Designing a nanobody against phosphoglycerate mutase

The target is 2,3-bisphosphoglycerate-dependent phosphoglycerate mutase from Xylella fastidiosa.

Target sequence: MTRKLVLLRHGQSQWNSMNRFTGWVDIGLTEQGHQEATMAGHLMKEEGLEFDVAHTSLLKRAIHTLQDALKALDQDWLPIYKSWRLNERHYGALQGLDKIDTAAKHGEEQVNIWRRSYDIQPPPIDLDDPSHPMRDRRYAALDRKVLPVTESLKNTLERVLPYWNDAIAPQLNDNKTVLISAHGNSLRALYKYLNQESDEKILNVNIPTGIPLLFELSDTLQVVSYRYLGDPDAAQRASEMVANQGKAK

Starting nanobody, numbered sequentially rather than by an antibody scheme: EVQLVESGGGLVQPGGSLTLSCAASGFTVSTYDMAWYRQAPGKKRELVAGILLLGVTFYADSVKGRFTISRDNAKNSVYLQMNSLRAEDTAVYYCAAQLQSPDDDGYSEKYWGQGTLVTVSS

Co-folded model of the target and the binder:
Amino acid sequence: MTRKLVLLRHGQSQWNSMNRFTGWVDIGLTEQGHQEATMAGHLMKEEGLEFDVAHTSLLKRAIHTLQDALKALDQDWLPIYKSWRLNERHYGALQGLDKIDTAAKHGEEQVNIWRRSYDIQPPPIDLDDPSHPMRDRRYAALDRKVLPVTESLKNTLERVLPYWNDAIAPQLNDNKTVLISAHGNSLRALYKYLNQESDEKILNVNIPTGIPLLFELSDTLQVVSYRYLGDPDAAQRASEMVANQGKAK
Amino acid sequence: EVQLVESGGGLVQPGGSLTLSCAASGFTVSTYDMAWYRQAPGKKRELVAGILLLGVTFYADSVKGRFTISRDNAKNSVYLQMNSLRAEDTAVYYCAAQLQSPDDDGYSEKYWGQGTLVTVSS
Repeated sequence: MTRKLVLLRHGQSQWNSMNRFTGWVDIGLTEQGHQEATMAGHLMKEEGLEFDVAHTSLLKRAIHTLQDALKALDQDWLPIYKSWRLNERHYGALQGLDKIDTAAKHGEEQVNIWRRSYDIQPPPIDLDDPSHPMRDRRYAALDRKVLPVTESLKNTLERVLPYWNDAIAPQLNDNKTVLISAHGNSLRALYKYLNQESDEKILNVNIPTGIPLLFELSDTLQVVSYRYLGDPDAAQRASEMVANQGKAK
Repeated sequence: EVQLVESGGGLVQPGGSLTLSCAASGFTVSTYDMAWYRQAPGKKRELVAGILLLGVTFYADSVKGRFTISRDNAKNSVYLQMNSLRAEDTAVYYCAAQLQSPDDDGYSEKYWGQGTLVTVSS
């Protein structure tokens, strides 16, 4: 009997709709984002999924996506665990900048390097920056040394994996069906780990917002299969087309 | 280069219907999130309807049940069927294409058409 894990990327946020780097800034969902989250719940319900536990980040867009999805599933009563380790990639000084301002300040090529490189960090925020996580009470119990001022995708993966090993994997080994509501980069970290994707290939993986990704895992937590809910062939084609569009441009 | 061309706008009586078309070139509509927005005079541009990469559709509350978005991959086009039109639907309607980014921080590219005017008046 396979272990079941579902990855759910949060719905559209207010700053997604404005083309702004968000990262650790706690921006909420748009109306579209809520509808995407509710639809994700309906897709999971149609699949007959019954979860034992859910995990999410400390950022409201992921938390609210989970809430909307669980409401649609009629599974609001589940234990829910929240961890900073599932937070989105921290974009350093780029957070809050729109595409035009960022390209004007740094050049389009430099912005593409920061967005599309595995191990290159955006410019860090200053220690005096009001947005520094050390000033946010939600992170007050964390050692200041773990609080990011910028992250590459590699850095994000490195802080996500301990939570997988310590909190999520033991639940899967205990035959629990697990739902994770998180973010583009933090979910790609888990995807990379589970599928043993190379550093180069992960740059081209896209996990669409609001479309649940169901993994079936062996009793050693190796991937037996995975598919997007809804139209699996369309989801696979959409994910692959992001890679091809990057080449055309 | 990416181009979006809207058509189908015009003058229609309340309760009437129109179909808007958006013909795309320079990309394949099935690889982008496609949407219709509208802007009435003196108001901000607002989302009307969208069709995501996987065919999932969404609608603003003000148009649910009256408007239908669809996609024709063979014609590389997106459509907005507008039924039971009201005076408050009067606006310039814009087709938009948004490439969804693999990261969490928005779309890599967003493109707009020039717009097509819809006037609902007796």

All structures and binding outcomes here are computed predictions, not experimental measurements.

1. Q: The first variant changes Leu53 to Trp in CDR2, and Asp104 to Tyr and Asp105 to Asn in CDR3. Leu53 grazes target Asn206, Asp104 hydrogen-bonds to target His10 and pairs with Arg61, and Asp105 rests against target Phe21, Thr22 and Tyr91. Is this an improvement or a regression?

A: A large predicted regression, so the start remains the running best. No reliable pose emerges. Removing two negative charges while adding bulk may spoil the fit, but no single mutation can be blamed.

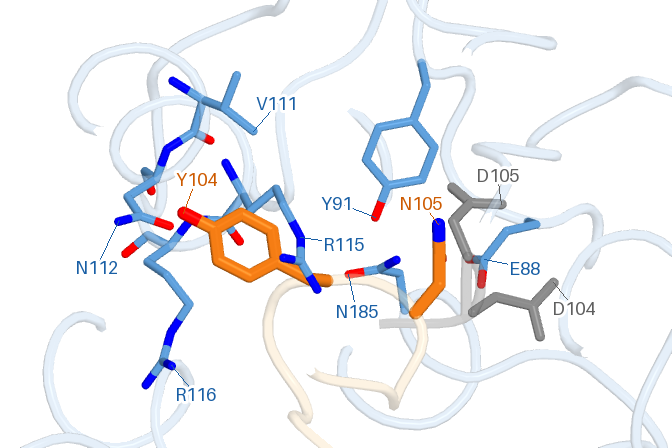
Asp104 to Tyr and Asp105 to Asn are overlaid on the earlier pose, with old side chains gray, new ones orange, and target residues, including Glu88, Tyr91 and Arg115, blue. These views use one predicted model apiece and draw its polar contacts as dashes; the discussion ignores those that don't recur across predictions.

2. Q: CDR2's Val56 lies against target Ile211. Is Val56 to Met better, worse or the same for binding?

A: About the same in the prediction, and it is not kept. Methionine meets target Gln35, Glu36 and Met39 instead, perhaps exchanging one patch for another of similar worth.

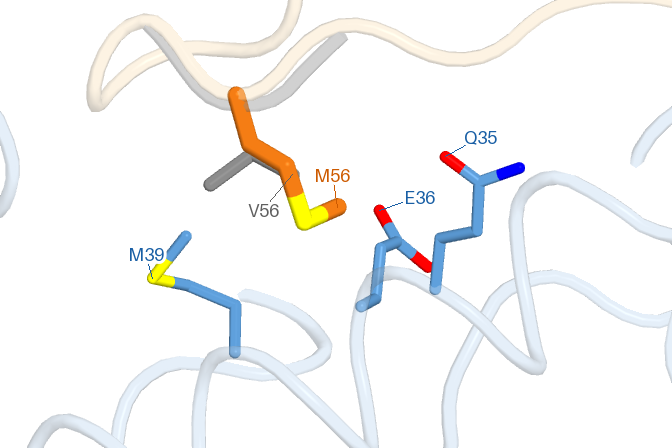
Val56 to Met appears beside target Gln35, Glu36 and Met39, with the old binder overlaid on the new pose.

3. Q: In CDR3, Gln100 hydrogen-bonds to target Thr209, the Pro102 backbone bonds to target Arg188, and Asp103 forms a salt bridge with target Arg115. Claim: Gln100 to Asp, Pro102 to Glu and Asp103 to Gln together make a better binder. Agree or disagree?

A: Disagree; predicted binding is far worse. The pose is too uncertain to assign new contacts, though disturbing three attachment points in one loop is a plausible cause.

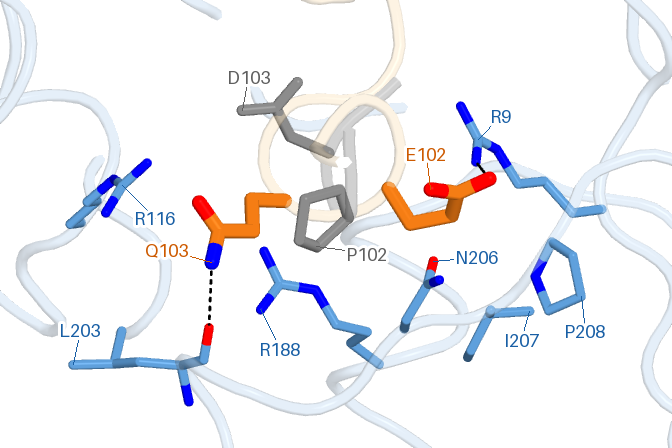
Asp103 to Gln and Pro102 to Glu are shown with target Arg9, Arg116, Arg188 and Asn206.

4. Q: Gln100 and Pro102 again start out bonded to target Thr209 and Arg188. Does Gln100 to Thr with Pro102 to Tyr bring stronger binding?

A: No, modelled binding weakens, and there is no dependable pose. Threonine may be too short to replace glutamine's bonds, and losing proline may loosen the loop, but their effects cannot be separated.

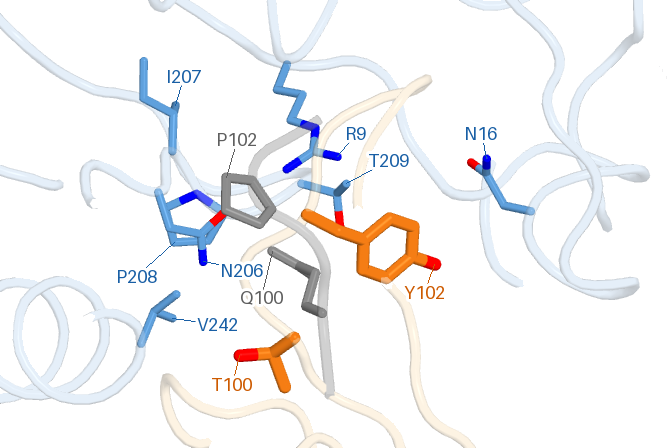
Pro102 to Tyr and Gln100 to Thr are overlaid on the earlier pose near target Asn206, Pro208 and Thr209.

5. Q: Gln100 bonds to both the backbone and the side chain of target Thr209. Does Gln100 to Asp alone reduce affinity?

A: Yes, it reduces predicted affinity, so glutamine stays. The new contacts are uncertain. Aspartate is shorter and lacks glutamine's amide donor, so it probably cannot reproduce both bonds.

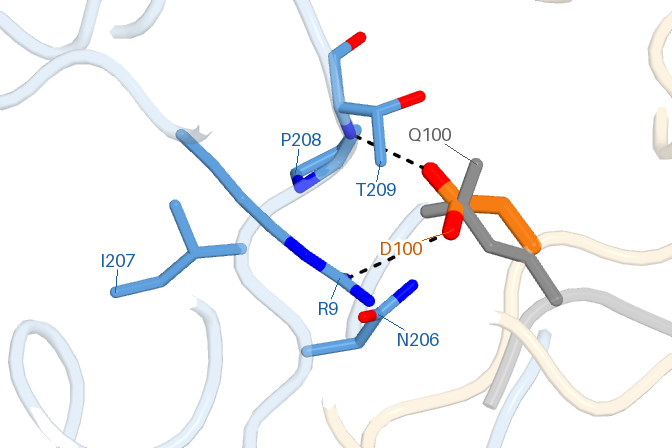
Gln100 to Asp is shown with target Arg9, Pro208 and Thr209.

6. Q: Ser30, in CDR1, only brushes target Met241. What's the verdict on Ser30 to Tyr?

A: Neutral. Computed binding is essentially unchanged, and the start is still the running best. The ring leans on target Arg237, but this contact may be too peripheral to matter.

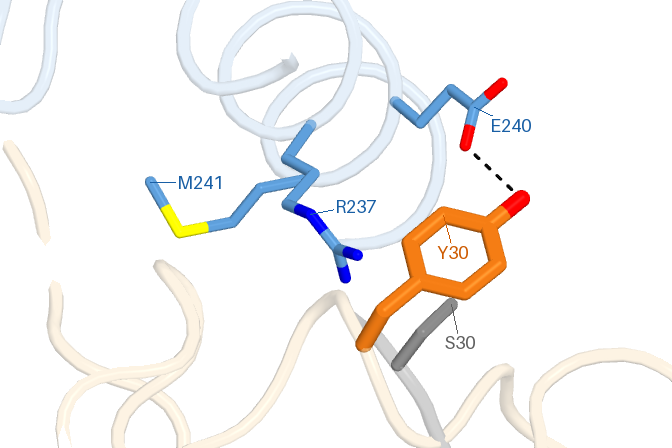
Ser30 to Tyr is shown with target Arg237, Glu240 and Met241.

7. Q: CDR2's Leu54 sits against target Pro208, Ile211 and Ala234, while CDR3's Ser108 has no lasting target contact. Is Leu54 to Phe with Ser108 to Gly an improvement or a regression?

A: A predicted improvement, and both mutations enter the running best. Phe54 keeps leucine's partners and adds target Asp231 and Arg237. Gly108 skims target Asn19, and binder Tyr107 now meets target Gln12 and Asn16. The ring may fill more space, or glycine may let CDR3 settle; this variant cannot tell us which.

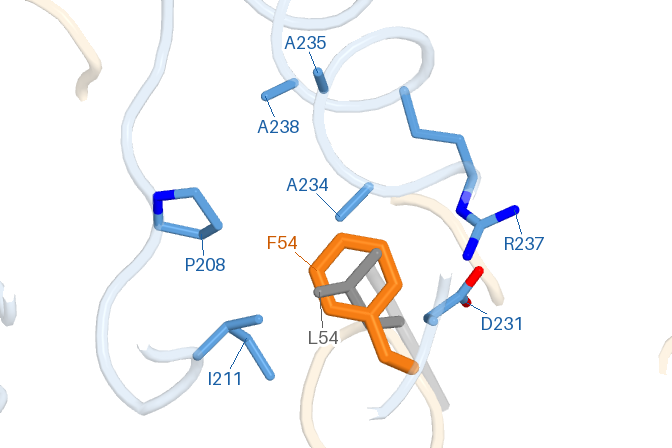
Leu54 to Phe is shown with target Pro208, Ile211, Asp231, Ala234 and Arg237.

8. Q: CDR2's Phe58 lies along a target helix at Gln32 and Gln35. Is Phe58 to Tyr better, worse or the same?

A: Far better, by prediction, and it becomes the running best. Tyr58 keeps both contacts, hydrogen-bonds to target Gln32 and reaches Glu36. The binder's framework Tyr37 also gains a bond to that glutamine. The hydroxyl likely suits this polar helix while the ring preserves the packing.

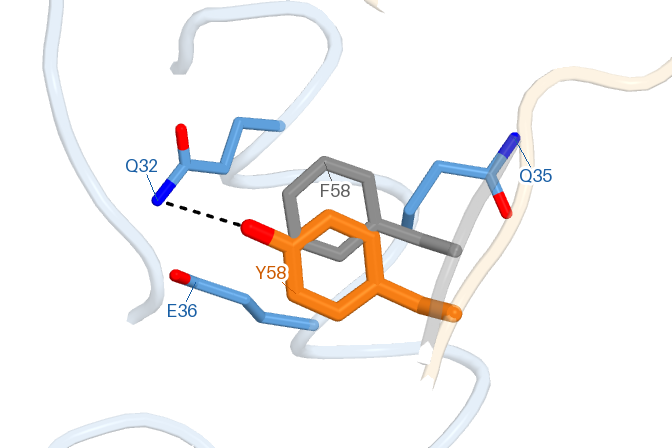
Phe58 to Tyr is shown with target Gln32, Gln35 and Glu36.

9. Q: CDR2's Tyr59 bonds through its backbone to target Gln35, Asp103 pairs with target Arg115, and Gly108 skims target Asn19. Claim: Tyr59 to Thr, Asp103 to Met and Gly108 to Asn improve on the running best. Agree or disagree?

A: Disagree; it is expected to bind far worse. Thr59 and Asn108 retain the old contacts, but Met103 sits uncharged among target Arg115, Arg116, Arg188 and Leu203. The lost salt bridge is a likely contributor, though it is not tested alone and other contacts also disappear.

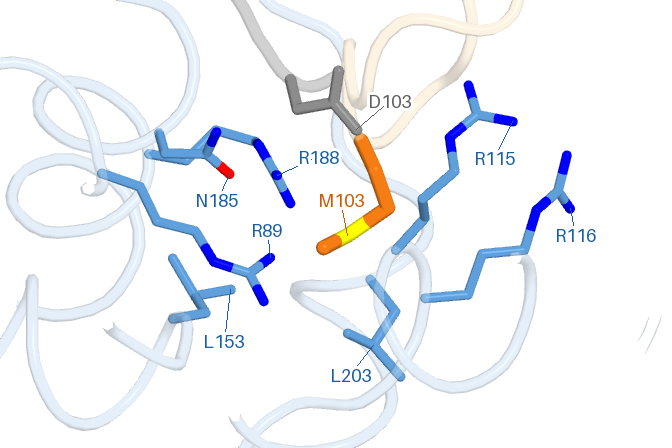
Asp103 to Met is shown with target Arg115, Arg116, Arg188 and Leu203.

10. Q: Tyr58 hydrogen-bonds to target Gln32, and Pro102 nestles against target Arg188 and Asn206. Does Tyr58 to His with Pro102 to His bring stronger binding?

A: No, predicted binding weakens sharply. His58 bonds to target Gln35 instead, and the backbone bond at position 102 moves from target Arg188 to Asn206. These replacements apparently fail to make up for the original geometry at one or both sites.

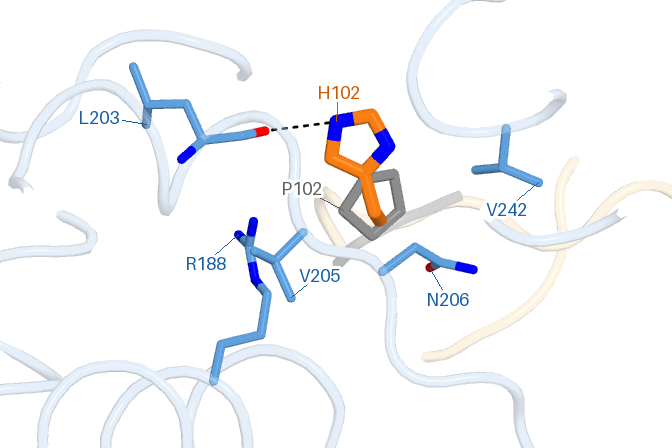
Pro102 to His is shown with target Arg188, Leu203 and Asn206.

11. Q: Phe54 now touches target Ile211, Tyr228, Gly230, Asp231 and Pro232. Does Phe54 to Leu, restoring the starting residue, reduce affinity?

A: Yes, computed affinity falls greatly, so Phe54 stays. Leucine keeps target Ile211 but trades the rest for Ala234 and Ala235, and binder Tyr37 loses its bond to target Gln32. This single mutation shows that phenylalanine matters in this design, probably because its broad ring spans the patch and steadies the binder.

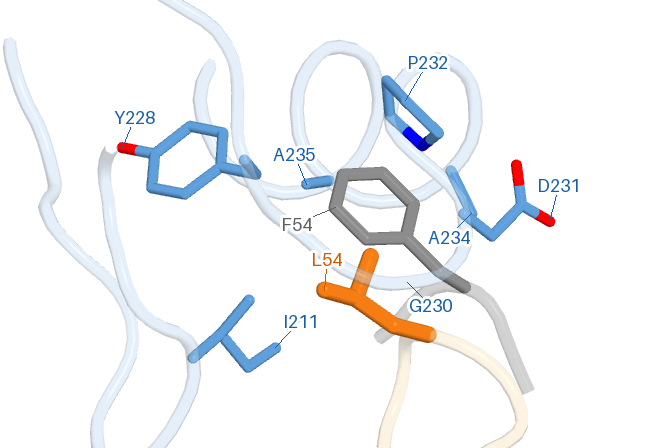
Phe54 to Leu is shown with target Ile211, Tyr228, Pro232 and Ala234.

12. Q: Val56 now contacts target Met39, Leu43 and Ile211. In CDR3, Leu99 has no regular partner and Lys110 hydrogen-bonds to target Ser17. What's the verdict on Val56 to Ile, Leu99 to Lys and Lys110 to Asp?

A: Favourable: predicted binding improves, and all three join the running best. Ile56 keeps valine's contacts and adds target Gly230, while Lys99 and Asp110 make no stable contact. Binder Leu53 reaches target Ile211, and binder Gln98 switches from target Gln12 and Asn16 to Gln32. Fuller hydrophobic packing may explain the gain, but the credit belongs to the set.

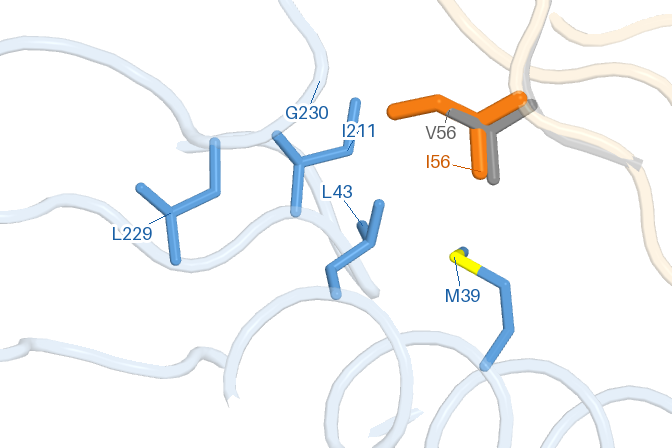
Val56 to Ile is shown with target Met39, Leu43, Ile211 and Gly230.

13. Q: Tyr58 bonds to target Gln32 and Pro102 to target Arg188, while Asp104 now only grazes target Phe21 and Tyr91. Is the combination of Tyr58 to Leu, Pro102 to Asn and Asp104 to Tyr an improvement or a regression?

A: A large regression in modelled binding. Leu58 touches the helix without a hydrogen bond, and Asn102 has no consistent contact. Tyr104 gains target Arg115 and Arg116, which seemingly does not offset the losses.

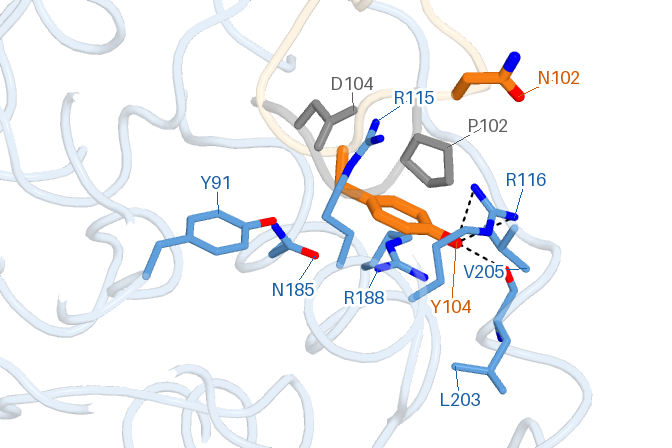
Asp104 to Tyr and Pro102 to Asn are shown with target Tyr91, Arg115, Arg116 and Arg188.

14. Q: Phe54 still rests on target Ile211, Tyr228 and Gly230 through Pro232. Is Phe54 to Tyr better, worse or the same?

A: Worse in the prediction, and it is not kept. Tyrosine touches the same residues, so local contacts do not explain the result. Elsewhere, binder Asp105 loses its salt bridge with target Arg61, possibly through a small shift in pose.

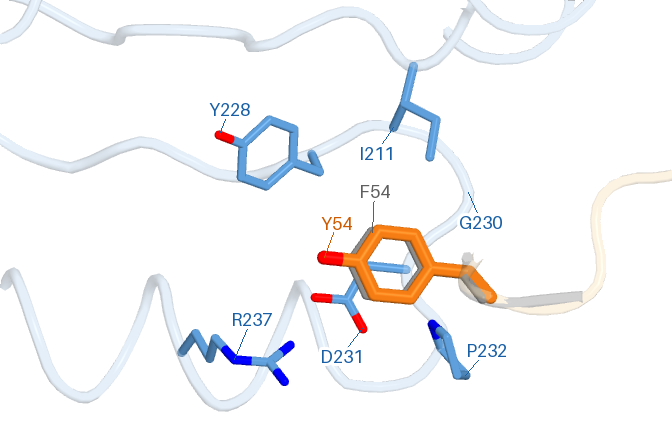
Phe54 to Tyr is shown with target Ile211, Tyr228, Gly230, Asp231 and Pro232.

The best design overall carries Leu54 to Phe, Val56 to Ile, Phe58 to Tyr, Leu99 to Lys, Ser108 to Gly and Lys110 to Asp. It is predicted to bind far better than the start, with a confidently modelled interface.

Final sequence: EVQLVESGGGLVQPGGSLTLSCAASGFTVSTYDMAWYRQAPGKKRELVAGILLFGITYYADSVKGRFTISRDNAKNSVYLQMNSLRAEDTAVYYCAAQKQSPDDDGYGEDYWGQGTLVTVSS

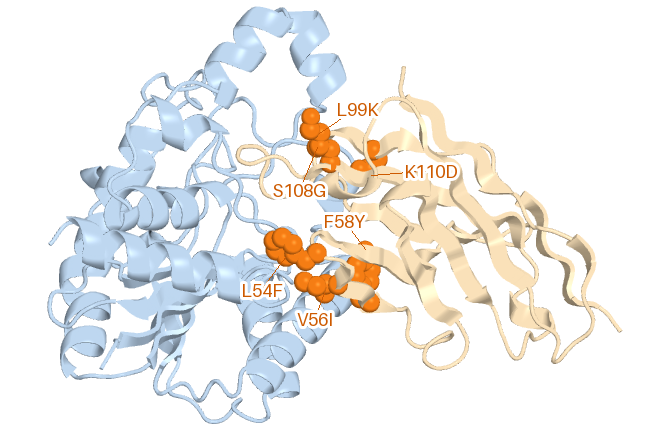
The final complex shows the target in pale blue and the binder in pale orange, with mutated side chains as orange spheres.

What does this target want from a binder? In CDR2, the predictions favor phenylalanine at 54, against target Ile211 and the Tyr228 to Pro232 stretch, and tyrosine at 58, bonding to target Gln32. Single mutations support both, and the same added hydroxyl that helps at 58 hurts at 54. Position 56 suits a hydrophobic side chain near target Met39 and Leu43, although isoleucine is tested only alongside other mutations.

In CDR3, the predictions favor keeping Gln100 for target Thr209, Pro102 for target Arg188, and the negative charges of Asp103 and Asp105 for target Arg115 and Arg61. Of these positions, only 100 is tested alone. The predictions argue against leucine or tyrosine at 54, aspartate at 100, and combinations that replace Tyr58 or Pro102 or strip the loop of its acidic side chains.